A Series of Nanobody Variants Against a DUF4625 Domain-Containing Protein

The target was a DUF4625 domain-containing protein from Saprospirales: MKMLKYSSLLMLALSVMVFTGCDEEDDHDHDHDHNEITINILEPGADEVVADASDVHIHIEVEATDTNHDIDIVLHPDGDVDTKIIDQHMHDHDQKVVFEQDIDLSGYPAGTKFHLEVEACSDHDCEEKVFADVEFSIQ

The starting nanobody was: EVQLVESGGGLVQPGGSLTLSCAASGFLFRSYRMAWYRQAPGKKRELVAFISEIGIISYMKSVKGRFTISRDNAKNSVYLQMNSLRAEDTAVYYCAAQRENTGNAYWGQGTLVTVSS

The site lay mainly along the target's strands Ile85 to His89 and Phe99 to Asp104. It combined a hydrophobic patch, made of Ile85, Ile86, Ile103 and Tyr108, with accessible backbone and many acidic side chains. The binder met it with CDR2, CDR3, one CDR1 residue and part of its framework.

Residues are numbered sequentially along each chain, not by an antibody scheme. Every structure here was predicted, and every change in binding was a model's estimate rather than a measurement. Each trial edited the best design so far, called the reference, and was compared with it.

Trial 1 changed Phe50 to Leu in CDR2, and the calculation strongly disfavored it. The phenylalanine ring had rested against the target's Ile85 and Ile86. With leucine, the binder could not be placed reliably, so there were no new contacts to read. Leucine is also hydrophobic, which suggested that the ring's size and flat shape mattered.

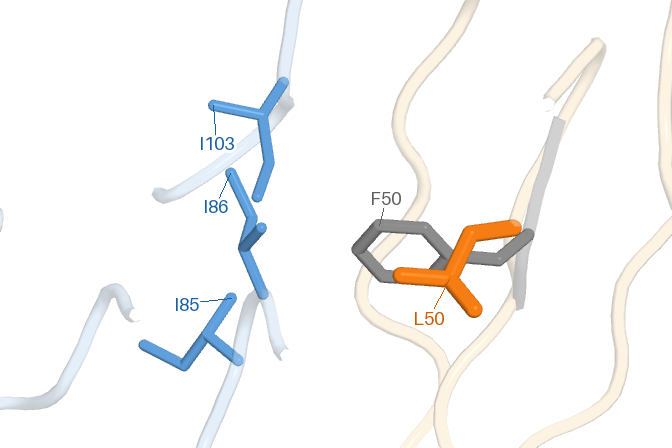
Phe50 to Leu on the earlier pose near target Ile85, Ile86 and Ile103, with the old side chain gray, the new one orange and target residues blue. Here and below, any dashes link polar atoms that lie close in one sampled model; only those that persist from model to model count as bonds in the text.

Trial 2 combined Ile56 to Arg and Ile57 to Pro in CDR2 with Gln98 to Phe in CDR3. The set was heavily disfavored and gave no trustworthy complex. Ile56 had sat on the hydrophobic patch, Ile57 had paired its backbone with target Asp104, and Gln98 had hydrogen-bonded to target Asp87. Arginine brings charge, proline lacks a backbone NH, and phenylalanine has no polar tip, so any of them could have been responsible.

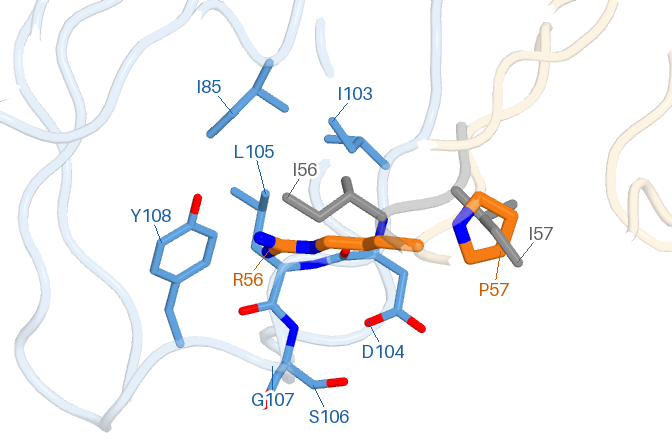
Ile56 to Arg and Ile57 to Pro, overlaid on the earlier pose near target Ile85, Ile103, Asp104 and Tyr108.

In trial 3, Glu100 to Arg in CDR3 was disfavored by a wide margin. The glutamate had lain against the target's Asp82 and Thr83 and hydrogen-bonded to the backbone of Thr83 and Lys84. A positive charge might seem suited to an acidic target, yet the model found no convincing placement. Either the charge reversal or the longer side chain may have been at fault.

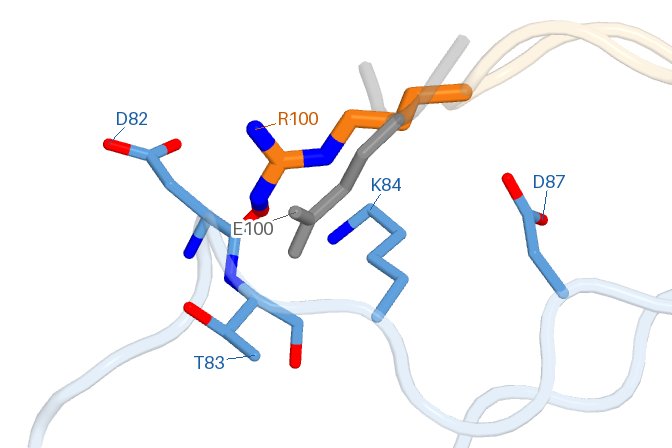
Glu100 to Arg beside target Asp82, Thr83, Lys84 and Asp87.

Trial 4 took Gly103 to Glu, also in CDR3. The calculation favored it, and it became the reference. The glycine had made no consistent contact, while the glutamate came close to the target's Asp72. Like charges repel, so the contacts did not explain the gain.

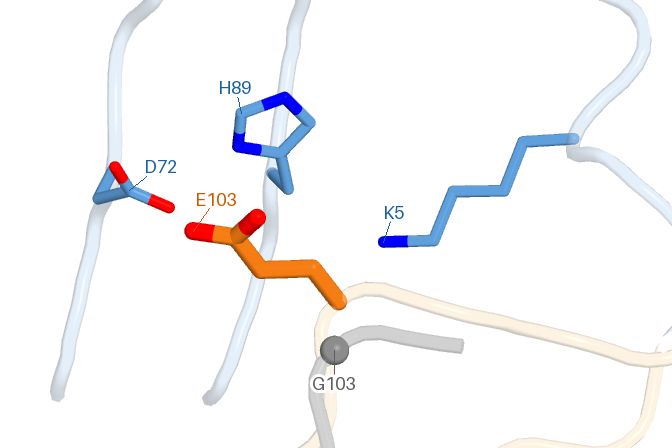
Gly103 to Glu near target Lys5, Asp72 and His89, with the old binder overlaid on the new pose.

Ser52 to Thr, in CDR2, was trial 5, and it was favored and carried forward alongside Glu103. Serine had no lasting contact with the target, whereas threonine just grazed its Ile85. The added methyl group may have suited the rim of the hydrophobic patch, though so light a touch was thin evidence.

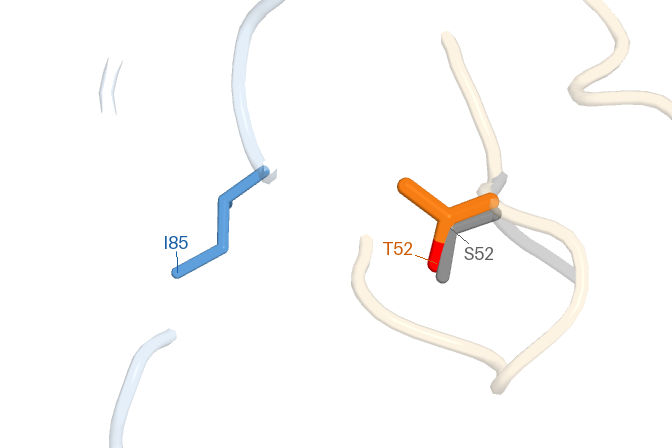
Ser52 to Thr beside target Ile85.

Trial 6 changed Ser58 to Ile in CDR2, which the calculation sharply disfavored. The serine had hydrogen-bonded to the target's Gln101 and the backbone of Asp102 while fitting against Ile103. The variant's position on the target was uncertain. Isoleucine has no hydroxyl and takes more room, so it probably lost the polar bonds and crowded a place where the chains ran close together.

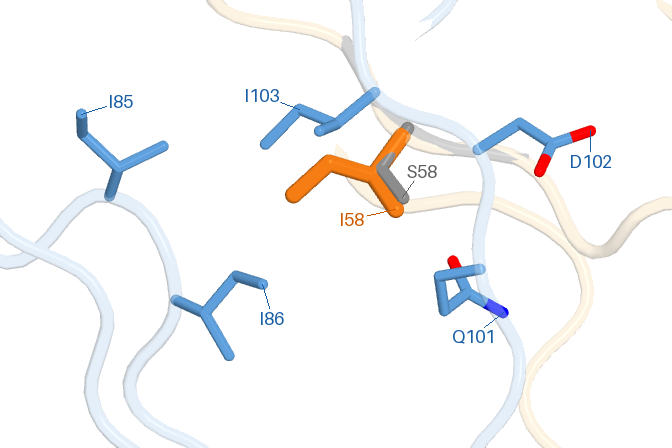
Ser58 to Ile on the earlier pose, near target Gln101, Asp102 and Ile103.

Trial 7 moved to CDR1 with Arg33 to Tyr, and the variant was disfavored. In the current reference, the arginine hydrogen-bonded to the backbone of target Lys84 and Ile85. Tyrosine kept the bond to Lys84 and leaned against that residue, but lost the one to Ile85. The binder's Glu100 also lost its bond to Lys84, suggesting that the rigid ring disturbed its surroundings.

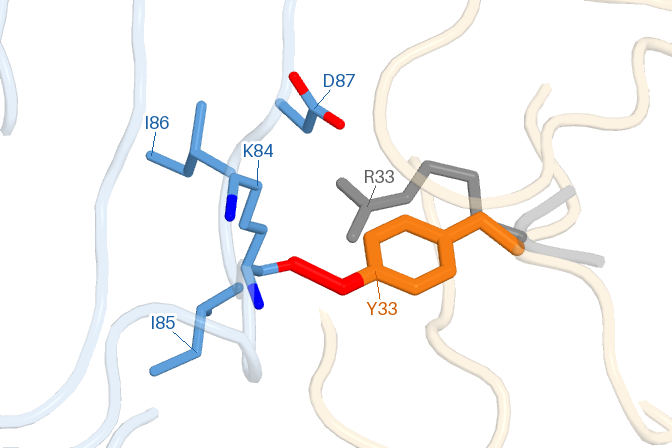
Arg33 to Tyr alongside target Lys84 through Asp87.

Trial 8 joined Arg33 to Leu with the CDR2 edits Ile54 to Gly and Ile56 to Arg. Together they were strongly disfavored, leaving no dependable pose. Leucine's side chain could not reproduce the hydrogen bonds of Arg33, and position 56 again exchanged a hydrophobic contact residue for a charged one. Ile54 had no regular target partner, although glycine could have loosened the loop. These effects could not be separated.

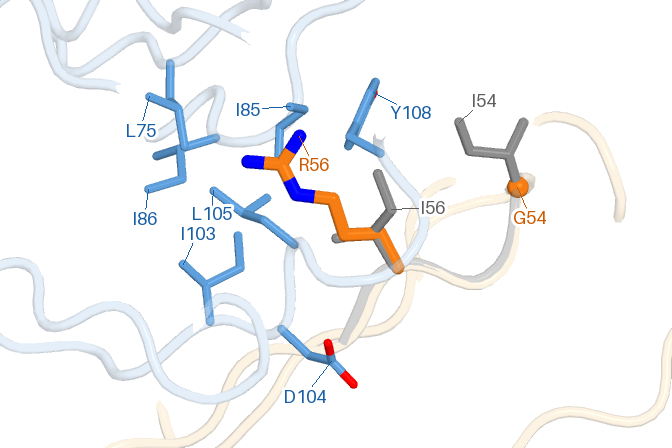
Ile56 to Arg and Ile54 to Gly on the earlier pose, with target residues including Ile85, Ile103 and Tyr108.

In trial 9, the edits were Ile56 to Met, Ile57 to Arg and Glu100 to Ser, and the calculation heavily disfavored them. Methionine still reached the target's Ile85 and Tyr108 but no longer its Ile103. Arg57 preserved the backbone pairing with target Asp104, while Ser100 only brushed target Asp82 and Lys84, without the glutamate's hydrogen bond. Elsewhere, the binder's Tyr59 gained a backbone bond to target Gln101, and its Gln98 lost a bond to the backbone of target Asp87. Poorer coverage of the patch was one plausible cause among several.

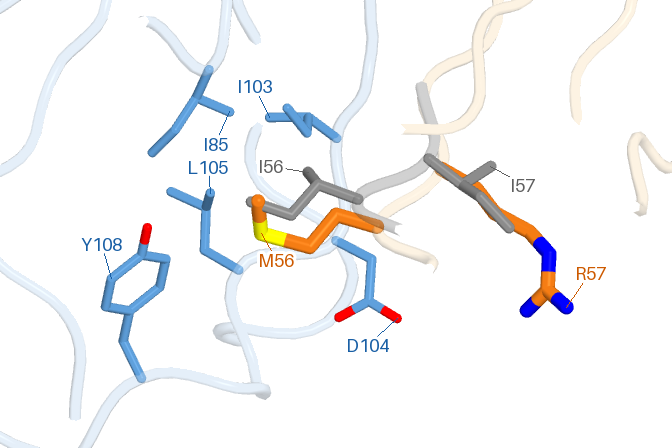
Ile56 to Met and Ile57 to Arg near target Ile85, Ile103, Asp104 and Tyr108.

Trial 10, Glu100 to Asp, was neither favored nor disfavored, and the reference stayed. The shorter side chain gave up the hydrogen bond to the backbone of target Lys84 and only skimmed Asp87. That bond therefore appeared dispensable, and the earlier trouble with arginine here more likely came from what arginine introduced.

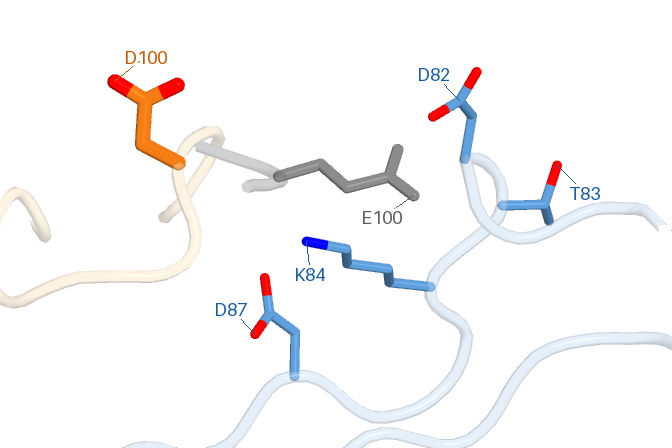
Glu100 to Asp with target Asp82, Thr83, Lys84 and Asp87.

Trial 11 brought together Arg33 to Val in CDR1, and Arg99 to Gly and Thr102 to Gly in CDR3. The calculation favored the combination, and all three edits entered the reference. Where Thr102 had made only glancing contact with the target's Asp87 and His89, Gly102 used its backbone to hydrogen-bond to Asp87 and to the backbone of His89. Position 99 had no stable contact before or after. Val33 had none either, so the bonds from Arg33 disappeared, as did those from the binder's Gln98 and Glu100 to the target backbone. Glycine permits backbone shapes that other residues resist, which may have let CDR3 settle along the strand, but no single edit could take the credit.

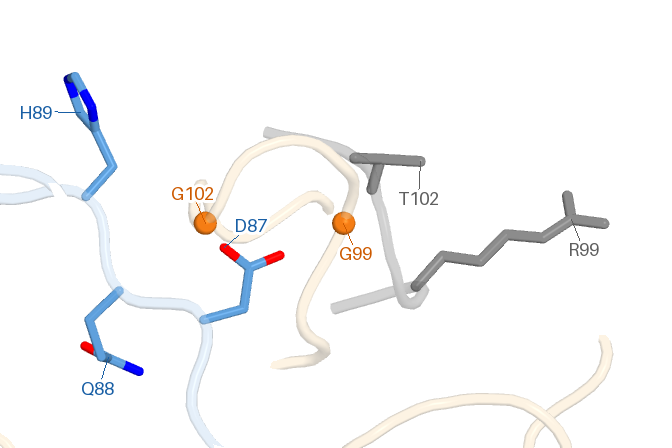
Thr102 to Gly and Arg99 to Gly near target Asp87, Gln88 and His89, with the old binder overlaid on the new pose.

Trial 12 changed the binder's Glu103 to Pro and was disfavored by the calculation. By now the glutamate lay against the target's His89. Proline lost that contact, and neighboring Gly102 lost its backbone pairing with His89. The proline ring probably constrained the loop in a shape that followed the strand less well.

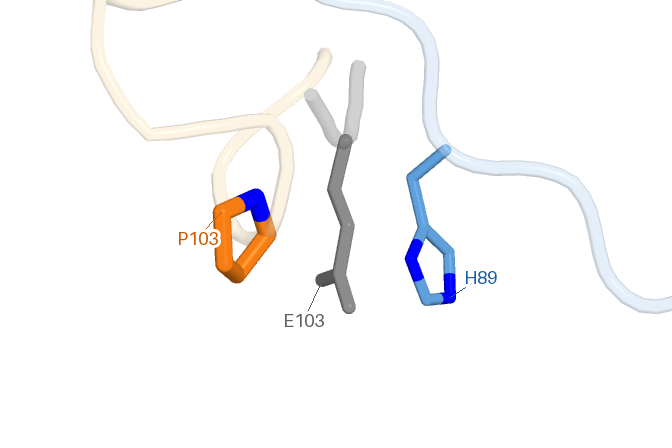
Glu103 to Pro beside target His89.

With Tyr59 to Ala in CDR2, trial 13 came out about level and was not retained. Alanine kept the backbone pairing with the target's Asp102 and added a backbone bond to Gln101. Since removing a whole ring made so little difference, this position seemed to work through its main chain.

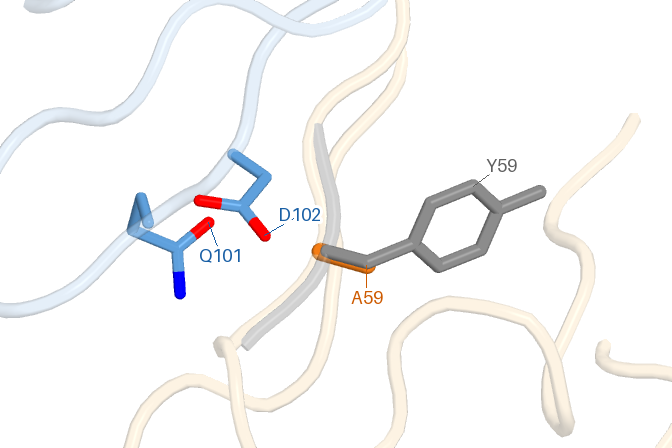
Tyr59 to Ala beside target Gln101 and Asp102.

Trial 14 made the edit Ile56 to Arg by itself, and the calculation strongly disfavored it. Isoleucine had nestled among the target's Ile85, Ile103 and Tyr108, and with arginine no reliable complex emerged. Burying a charged group among these side chains would be expected to cost energy. This edit could have been enough to sink trials 2 and 8, although that did not clear their other edits.

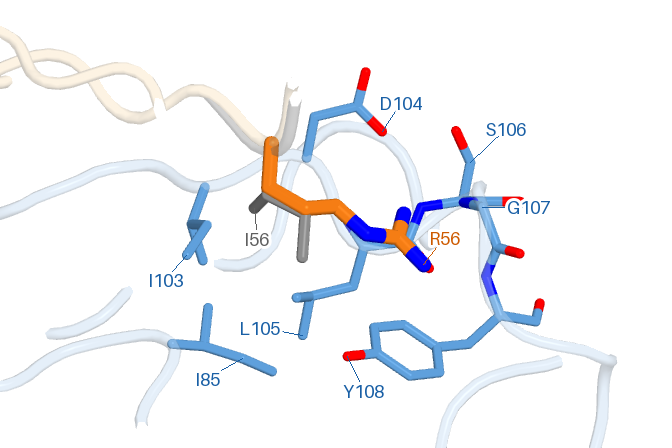
Ile56 to Arg overlaid on the earlier pose, near target Ile85 and Ile103 through Tyr108.

In trial 15, Gln98 to Arg left the calculation essentially indifferent, so glutamine stayed. In this reference it made only faint contact with the target's Asp87 and Gln88. Arginine lay against Asp87 and hydrogen-bonded to the backbone of target Lys84 and Ile85, as Arg33 once had. The added contacts brought no predicted gain in binding, perhaps because ordering a long side chain and stripping away its water offset them.

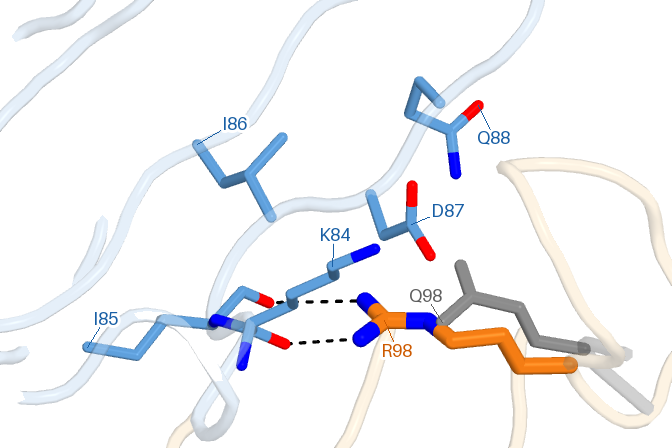
Gln98 to Arg alongside target Lys84 through Gln88.

Trial 16 tried Tyr59 to Asn, which rated much the same as the reference and was set aside. Like alanine, asparagine maintained the backbone pairing with target Asp102 and gained a backbone bond to Gln101. An aromatic, a small and a polar side chain had now served about equally, strengthening the main-chain explanation.

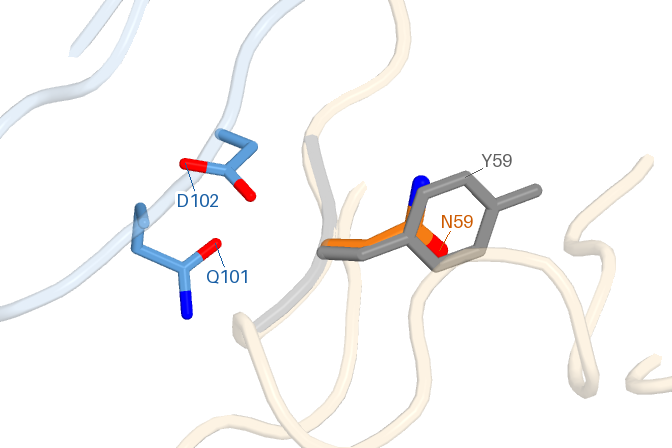
Tyr59 to Asn beside target Gln101 and Asp102.

Trial 17 combined Phe50 to Tyr, Gln98 to Asn and Gly102 to Lys, and was disfavored by a large margin. Tyr50 stayed against the target's Ile85 and hydrogen-bonded to its backbone, but lost Ile86. Asn98 merely brushed target Asp87. Lys102 lay against target Asp87 and His89 and formed a salt bridge with the aspartate, but the glycine's backbone bonds were gone. Farther away, the binder's Lys44 gained packing against target Asp94, while its Ile56 parted from target Ile103 and its Glu103 from target His89. The new polar contacts apparently did not repay the lost packing and backbone pairing, though the blame could not be pinned on one edit.

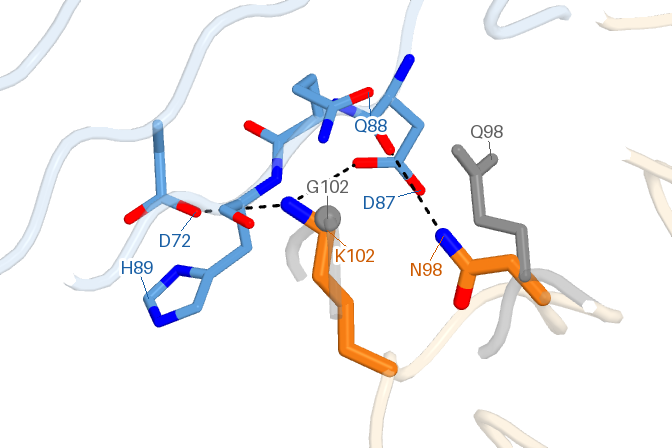
Gly102 to Lys and Gln98 to Asn near target Asp72, Asp87, Gln88 and His89, with the old binder overlaid on the new pose.

The highest-ranked variant in the series was the one from trial 11: EVQLVESGGGLVQPGGSLTLSCAASGFLFRSYVMAWYRQAPGKKRELVAFITEIGIISYMKSVKGRFTISRDNAKNSVYLQMNSLRAEDTAVYYCAAQGENGENAYWGQGTLVTVSS

It carried Arg33 to Val, Ser52 to Thr, Arg99 to Gly, Thr102 to Gly and Gly103 to Glu. The calculation strongly favored it over the start, and its interface was predicted with confidence.

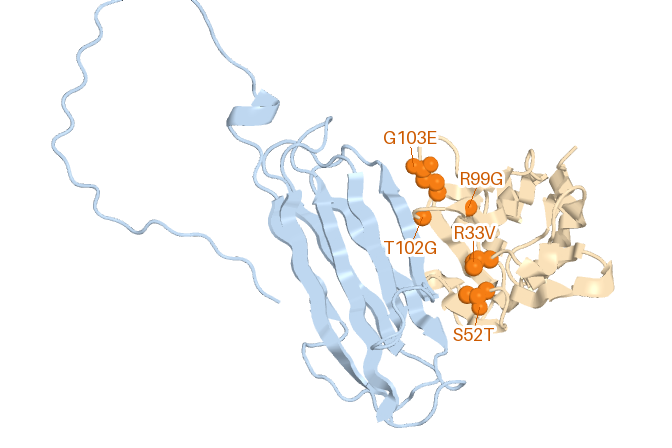
The whole final complex, with the target pale blue, the binder pale orange and side chains that differ from the start as orange spheres.

So what did this target want from a binder? The predictions favored close hydrophobic coverage of its patch, with Phe50 against target Ile85 and Ile86, and Ile56 against target Ile85, Ile103 and Tyr108. Nearby they preferred threonine at binder position 52 and a small, hydrogen-bonding serine at 58. The favored designs also paired backbone with backbone, through binder positions 57 and 59 against target Asp104 and Asp102, with considerable freedom of side chain at 59.

In CDR3, the preferred arrangement had Gly102 bonded along target Asp87 and His89, with Glu103 resting against that histidine. Around this core, the framework's Leu47 covered target Gln88, Phe99 and Gln101, its Lys44 formed salt bridges with target Asp92 and Asp94, and its Lys64 did so with target Asp55, although none of these framework positions was varied.

On the binder, the predictions argued against leucine at 50, arginine at 56 or 100, isoleucine at 58, tyrosine at 33 and proline at 103. Acidic as the site was, no variant that introduced an arginine or lysine came out ahead. The predictions favored keeping the hydrophobic fit and leaving the backbone free to pair with the target's strands.